# Substitutions in a minibinder against a PIN domain-containing protein

The target was a PIN domain-containing protein from Moraxellaceae.

Target sequence: MYLLDTHIVIWLAQEPQKLNERLKALLLNKSIKVYFSTVNLWEVAIKKALGKADFDIDVKLLYQHLIENWYVQLPVLSRHCLLVQNLPLYHKDPFDKLIIAQTMSENFTLITKDTIIPQYPNLKLF

Starting binder sequence: SELEKRLKRLKKEKKEAKKELKRAKEELRRSGDPHYKLEISGLKFKIRNLKSKIRKVRIKIRREKRQQ

Folding the sequences together gives this model.
């Protein structure tokens, strides 16, 4: 099972041409469960309010789009938050930390373009 | 004005995205290549998001004119 990071969610919704062919093949395979996190929606909302250029996205429309395209929502649970305290301090961004903790807690594989992510031990990456 | 220039750009982007959507739907029908499904999905979202932006800019233009 797979979890998307926020930049992949944005690309999927607005710029699918940025997805590489291996990822496109994964996303088109209907037997594979692909999750998005409630944290993805929160990150877009916060960064839109801050005026970040890549985040000028209506979050309600983004949520509806993900559900309509059969992505499964992963809510934030207490076990995800608790795991964050045990993570190495490679990231300063709390959104990334929580998404990583969710991925590890659920034993999912993270889909990301982030080059810092490989430094986390015991994290499965696509 | 800057808002009116932004509105013009948004309308142009929406028109181009609608053309791209039509082409992608035709390519899917012609080729059967499922990669066009991802392109169609993204273009549909892009158009919805542009419509939302256009509506918000139009409201701002009306408010600005009332305050002048």
């Amino acid at each position: 099972m797979y979890l998307l990071d926020t930049h992949i969610v944005i690309w999927l919704a607005q710029e699918p041409q940025k997805l590489n062919e291996r990822l496109k093949a994964l996303l088109l395979n209907k037997s594979i469960k692909v999750y998005f996190s409630t944290v993805n929606l929160w990150e877009v909302a916060i960064k839109k309010a801050l005026g970040k250029a890549d985040f000028d996205i209506d979050v309600k429309l983004l949520y509806q789009h993900l559900i309509e395209n059969w992505y499964v929502q992963l809510p934030v649970l207490s076990r995800h938050c608790l795991l964050v305290q045990n993570l190495p301090l490679y990231h300063k961004d709390p959104f990334d930390k929580l998404i990583i903790a969710q991925t590890m807690s659920e034993n999912f594989t993270l889909i990301t373009k982030d080059t810092i992510i490989p430094q986390y031990p015991n994290l499965k990456l696509f | 004005s800057e808002l009116e220039k932004r509105l013009k750009r948004l309308k142009k982007e929406k028109k181009e995205a609608k053309k791209e959507l039509k082409r992608a739907k035709e390519e899917l029908r012609r080729s059967g290549d499922p990669h066009y499904k991802l392109e169609i999905s993204g273009l549909k979202f892009k158009i919805r998001n542009l419509k939302s932006k256009i509506r918000k800019v139009r409201i701002k233009i009306r408010r600005e004119k009332r305050q002048q």

Every structure and effect described here was computed, and none was measured.

## The binder's second helix

The first step put arginine in place of Leu38 and tyrosine in place of Lys46 in the starting binder, the initial parent. The predicted loss was large. Leu38 had rested against the target's Lys24 and Leu28, while Lys46 had only grazed its Ala13 and Gln14. The variant could not be placed reliably on the target, so its contacts were unknown. A charge may have been unwelcome where leucine had made a nonpolar contact, but the effects of the two substitutions could not be separated.

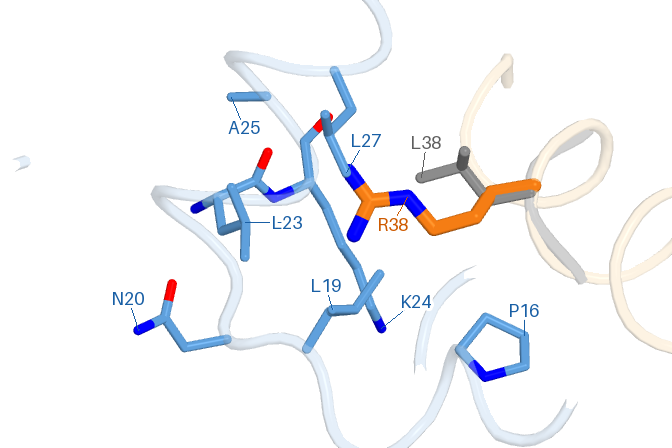
Arginine (orange) in place of Leu38 (gray), with the variant overlaid on the parent's pose and target residues including Leu19, Lys24 and Leu27 in blue. The close-ups each come from a single predicted structure, whose polar contacts are dashed; a bond that most other predictions lack is treated as absent in the text.

Phenylalanine in place of Leu38 was disfavored by the calculation. The ring kept leucine's partners and also reached the target's Leu19 and Leu27. Elsewhere, however, the binder's Arg6 lost its salt bridge to the target's Asp56, and the binder's Asn49 lost hydrogen bonds to the target's Gln14 and Asp56 backbone. Accommodating the larger group may have shifted the binder at the expense of distant contacts.

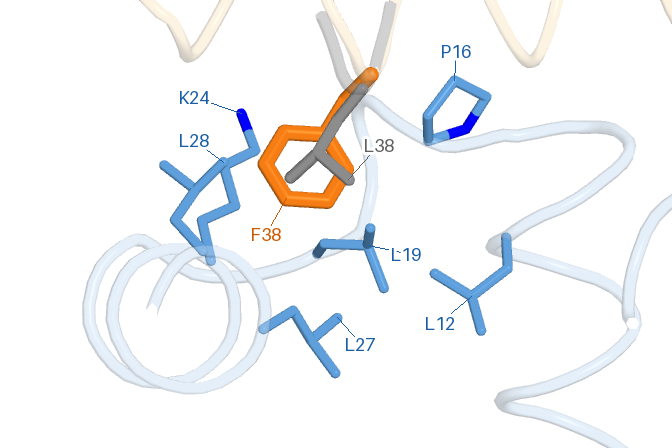
Phenylalanine in place of Leu38, with the target's Leu19, Lys24, Leu27 and Leu28.

The next step combined lysine in place of Pro34 with tyrosine in place of Arg48, and the predicted effect was negative. Position 34 made only marginal contact with the target's Leu28 before and after. Arg48 had formed a salt bridge with the target's Glu68, whereas the uncharged tyrosine merely brushed its Leu61. Losing the charge pair was the likelier cause, although neither substitution was tried alone.

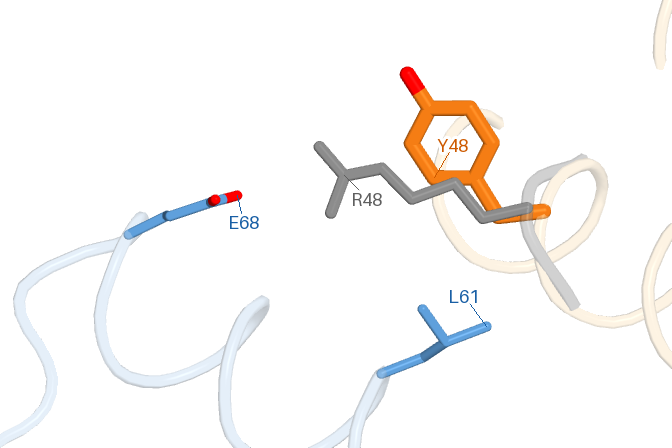
Tyrosine in place of Arg48, with the target's Leu61 and Glu68.

## Around the target's Ala13, Gln14 and Pro16

Serine in place of Gly42 gave a predicted gain, and this variant became the parent. Glycine, which has no side chain, had scarcely met the target's Leu12, Ala13, Gln14 and Pro16. Serine formed hydrogen bonds to the backbone of Ala13 and Gln14 and lay against Pro16. Its small hydroxyl side chain apparently suited a narrow space lined with backbone polar groups. Serine is also less flexible than glycine and may have steadied the helix.

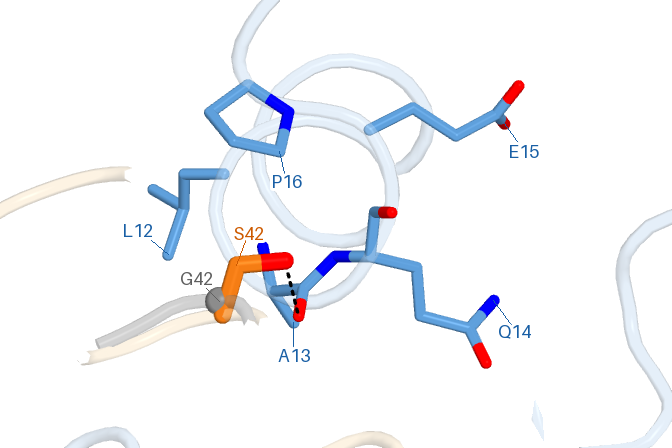
Serine in place of Gly42, with the target's Ala13, Gln14 and Pro16.

Tryptophan in place of Phe45 was predicted to weaken binding greatly. Phenylalanine had occupied a largely nonpolar site formed by the target's Ala13, Gln14, Ile57, Leu61, Leu62 and His65. Tryptophan touched the same residues and added a hydrogen bond to the Leu61 backbone, but the binder's Ser42 and Asn49 lost their bonds to the target backbone at Gln14 and Asp56, respectively. The larger ring was probably too bulky to let its neighbors sit properly.

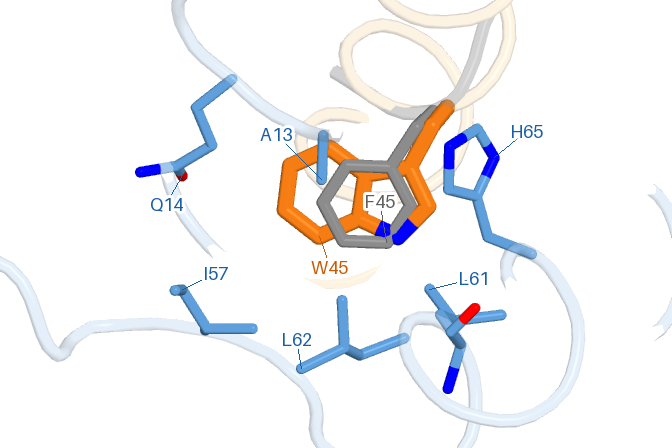
Tryptophan in place of Phe45, among the target's Ala13, Gln14, Ile57, Leu61, Leu62 and His65.

Alanine in place of Ser41, together with methionine in place of Phe45, produced a predicted loss. Alanine could not keep serine's hydrogen bond to the target's Asn69. Methionine retained part of the ring's site but no longer reached the target's Gln14 or Ile57, and the binder's Ser52 lost its hydrogen bond to the target's Asp58. A flexible chain may have filled the site less well than a flat ring, though this step did not isolate that effect.

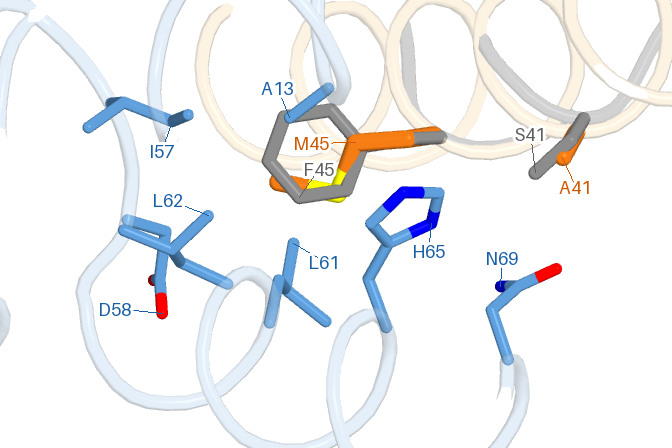
Methionine in place of Phe45 and alanine in place of Ser41, with target residues including Ile57, Leu61, His65 and Asn69.

With lysine in place of Glu39 and histidine in place of Lys46, the predicted effect was negative. Position 39 stayed at the fringe of the target's Pro16, and histidine only grazed its Gln14, where lysine had made no lasting contact in this parent. The binder's Ser41 gained a hydrogen bond to the target's His65, but the binder's Lys53 lost its packing and backbone hydrogen bond with the target's Asp56. Contacts at the substituted positions did not explain the result.

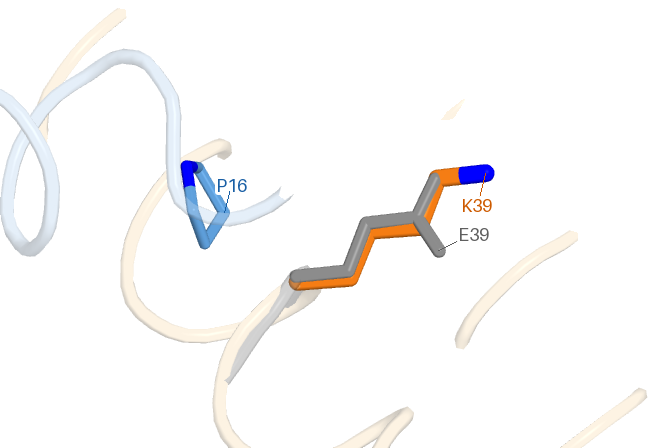
Lysine in place of Glu39, beside the target's Pro16.

## Charged and polar positions along the contact face

Aspartate in place of the binder's Lys56 left predicted binding essentially unchanged, and the parent was kept. Lysine's salt bridge to the target's Asp58 disappeared, and aspartate found no stable partner. The binder's Ser42 also lost its bond to the target's Gln14 backbone. That even a charge reversal was tolerated suggested that this salt bridge contributed little, as is common for pairs exposed to water.

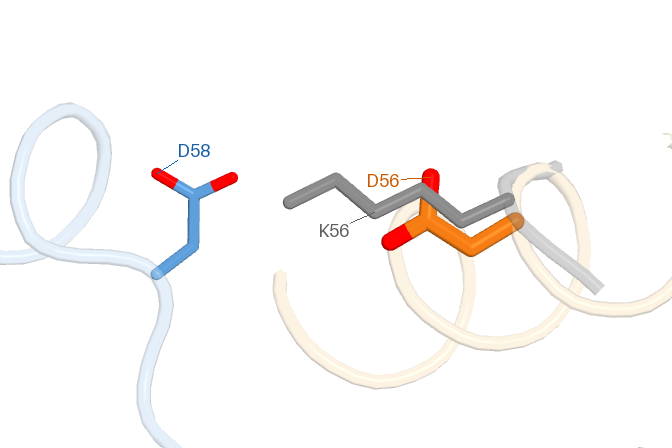
Aspartate in place of the binder's Lys56, near the target's Asp58.

Phenylalanine in place of Pro34 and histidine in place of Ser42 were, as a pair, strongly disfavored by the calculation. Like proline, phenylalanine hardly engaged the target's Leu28. Histidine kept the bond to the target's Ala13 backbone and lay against its Gln14 and Pro16, but no longer bonded to Gln14. The binder's Asn49 and Lys53 both gave up contacts with the target's Asp56. The binder's Lys37 also approached the like-charged target Lys30, while its Ser41 gained a bond to the target's His65. Crowding at position 42 was a plausible cause, though not an isolated one.

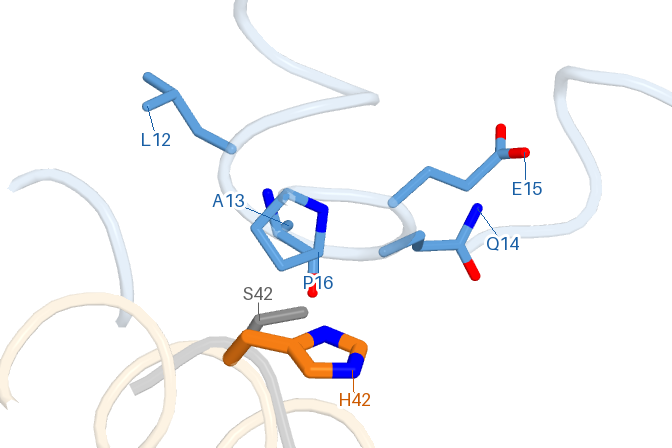
Histidine in place of Ser42, with the target's Ala13, Gln14 and Pro16.

The following step put aspartate in place of His35 and alanine in place of Ser41. It was predicted to strengthen binding, and both substitutions joined Ser42 in the new parent. Histidine had formed a hydrogen bond to the target's Glu21 and leaned on its Lys24 and Leu28. Aspartate instead made a salt bridge with Lys24, despite lying near the negative Glu21. Alanine gave up the hydrogen bond to the target's Asn69.

The binder's Pro34 now settled against the target's Leu28. Its Lys46 packed against the target's Gln14 and bonded to that residue's backbone, which Ser42 released. The gain could have come from the new charge pair, from alanine's preference for helices or from this reseating, so neither substitution could be credited alone.

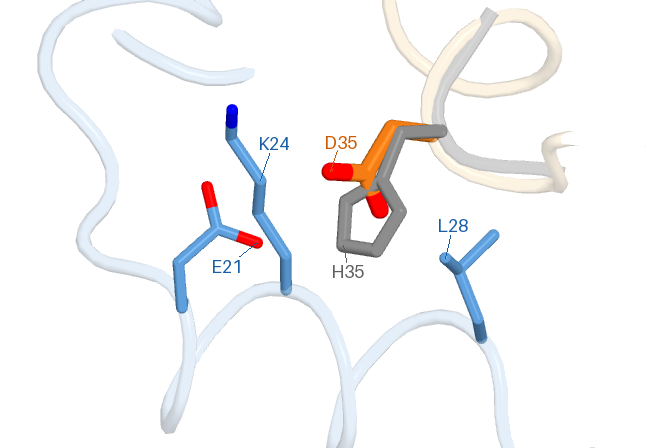
Aspartate in place of His35, with the target's Glu21, Lys24 and Leu28.

## The rim and outer surface

Leucine in place of Ala41 brought a predicted loss. Alanine had only skimmed the target's His65 and Asn69, whereas leucine pressed against Asn69. The binder's Lys46, however, lost both its packing and its hydrogen bond with the target's Gln14. Added bulk on one side of the helix may have eased the other side away from the target.

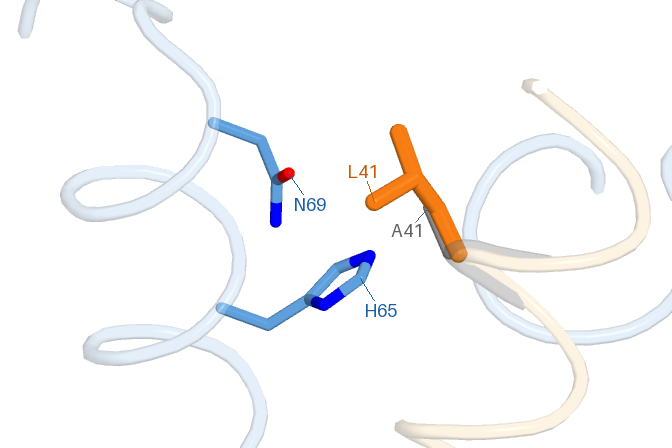
Leucine in place of Ala41, facing the target's His65 and Asn69.

The calculation was indifferent to leucine in place of Pro34, so proline stayed. Contact with the target's Leu28 became marginal, and the binder's Lys56 lost its salt bridge to the target's Asp58. Neither interaction appeared decisive.

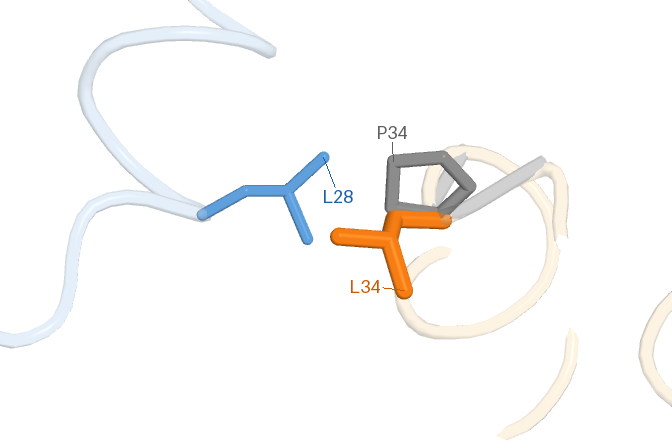
Leucine in place of Pro34, beside the target's Leu28.

Valine in place of Ser52 had no appreciable predicted effect and was not adopted. Serine's hydrogen bond to the target's Asp58 gave way to packing against Asp58 and the nearby Leu61, and the binder's Lys56 again lost its salt bridge. The new nonpolar contact may have roughly repaid the polar losses.

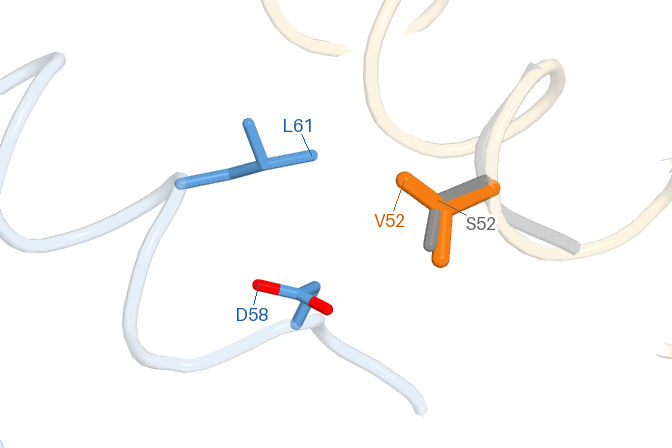
Valine in place of Ser52, with the target's Asp58 and Leu61.

Isoleucine in place of Ala41 was predicted to weaken binding. Despite its size, it made only glancing contact with the target's His65 and Asn69, as alanine had. As with leucine, the binder's Lys46 lost its hold on the target's Gln14. The shared loss supported the inference that position 41 needed a small side chain.

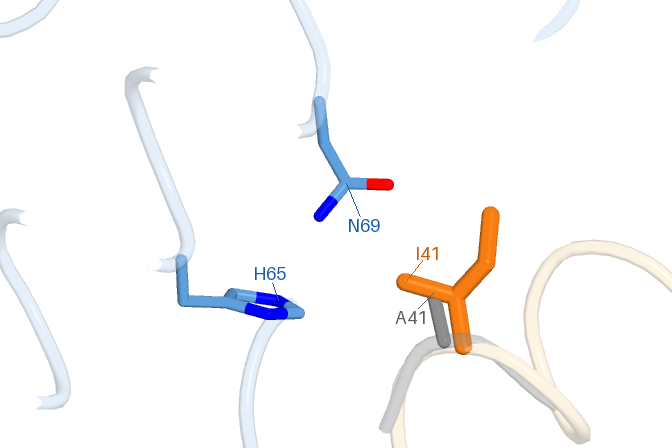
Isoleucine in place of Ala41, facing the target's His65 and Asn69.

Alanine in place of Lys8, in the first helix, and arginine in place of Glu64, in the second, were together neutral in the calculation, and the parent stood. Neither position had a persistent target contact before or after, which probably explained the tolerance. The salt bridge from the binder's Lys56 to the target's Asp58 was lost once more without evident cost.

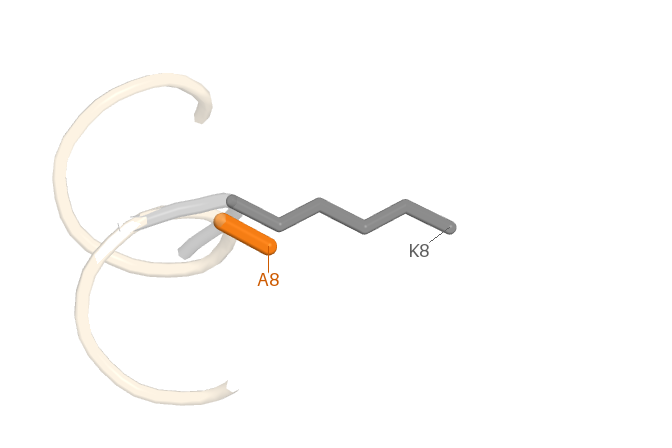
Alanine in place of Lys8, with no target residue near enough to be drawn.

Glutamine in place of Pro34 gave neither a predicted gain nor a loss and was not carried forward. It touched the target's Leu28 more lightly than proline had, and the binder's Asp35 lost its salt bridge to the target's Lys24. This cautioned against attributing the earlier gain to that bridge alone.

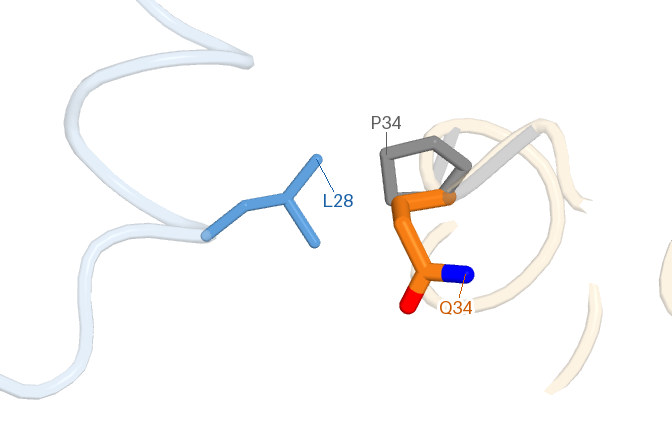
Glutamine in place of Pro34, beside the target's Leu28.

## The interface as a whole

The best design carried aspartate in place of His35, alanine in place of Ser41 and serine in place of Gly42. Its predicted gain over the starting binder was large, and its interface was modelled with confidence.

Final binder sequence: SELEKRLKRLKKEKKEAKKELKRAKEELRRSGDPDYKLEIASLKFKIRNLKSKIRKVRIKIRREKRQQ

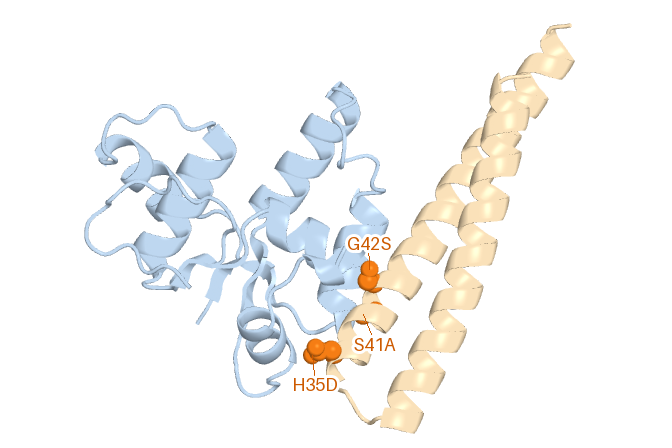
The final complex, with the target in pale blue, the binder in pale orange and the substituted Asp35, Ala41 and Ser42 side chains as orange spheres.

Against this target, the predictions favored a helix with closely fitted nonpolar anchors: phenylalanine at binder position 45, in the site around the target's Ile57, Leu61 and Leu62, and leucine at 38, against its Lys24 and Leu28. Between them they favored small residues, with serine at 42 bonding to the target backbone and alanine at 41, the latter in combination with aspartate at 35. Polar contacts completed the modelled interface, joining the binder's Lys46 to the target's Gln14, its Arg48 to the target's Glu68, and its Arg6, Asn49 and Lys53 to the target loop around Asp56.

Binder positions 8, 34, 52, 56 and 64 tolerated substitutions without benefit. The predictions argued against larger side chains at 38, 41 and 45 and, less certainly because the evidence came from paired substitutions, against bulk at 42, methionine at 45 or removal of the charge at 48. Extra local contact from a bigger residue repeatedly failed to pay when hydrogen bonds elsewhere along the helix were lost.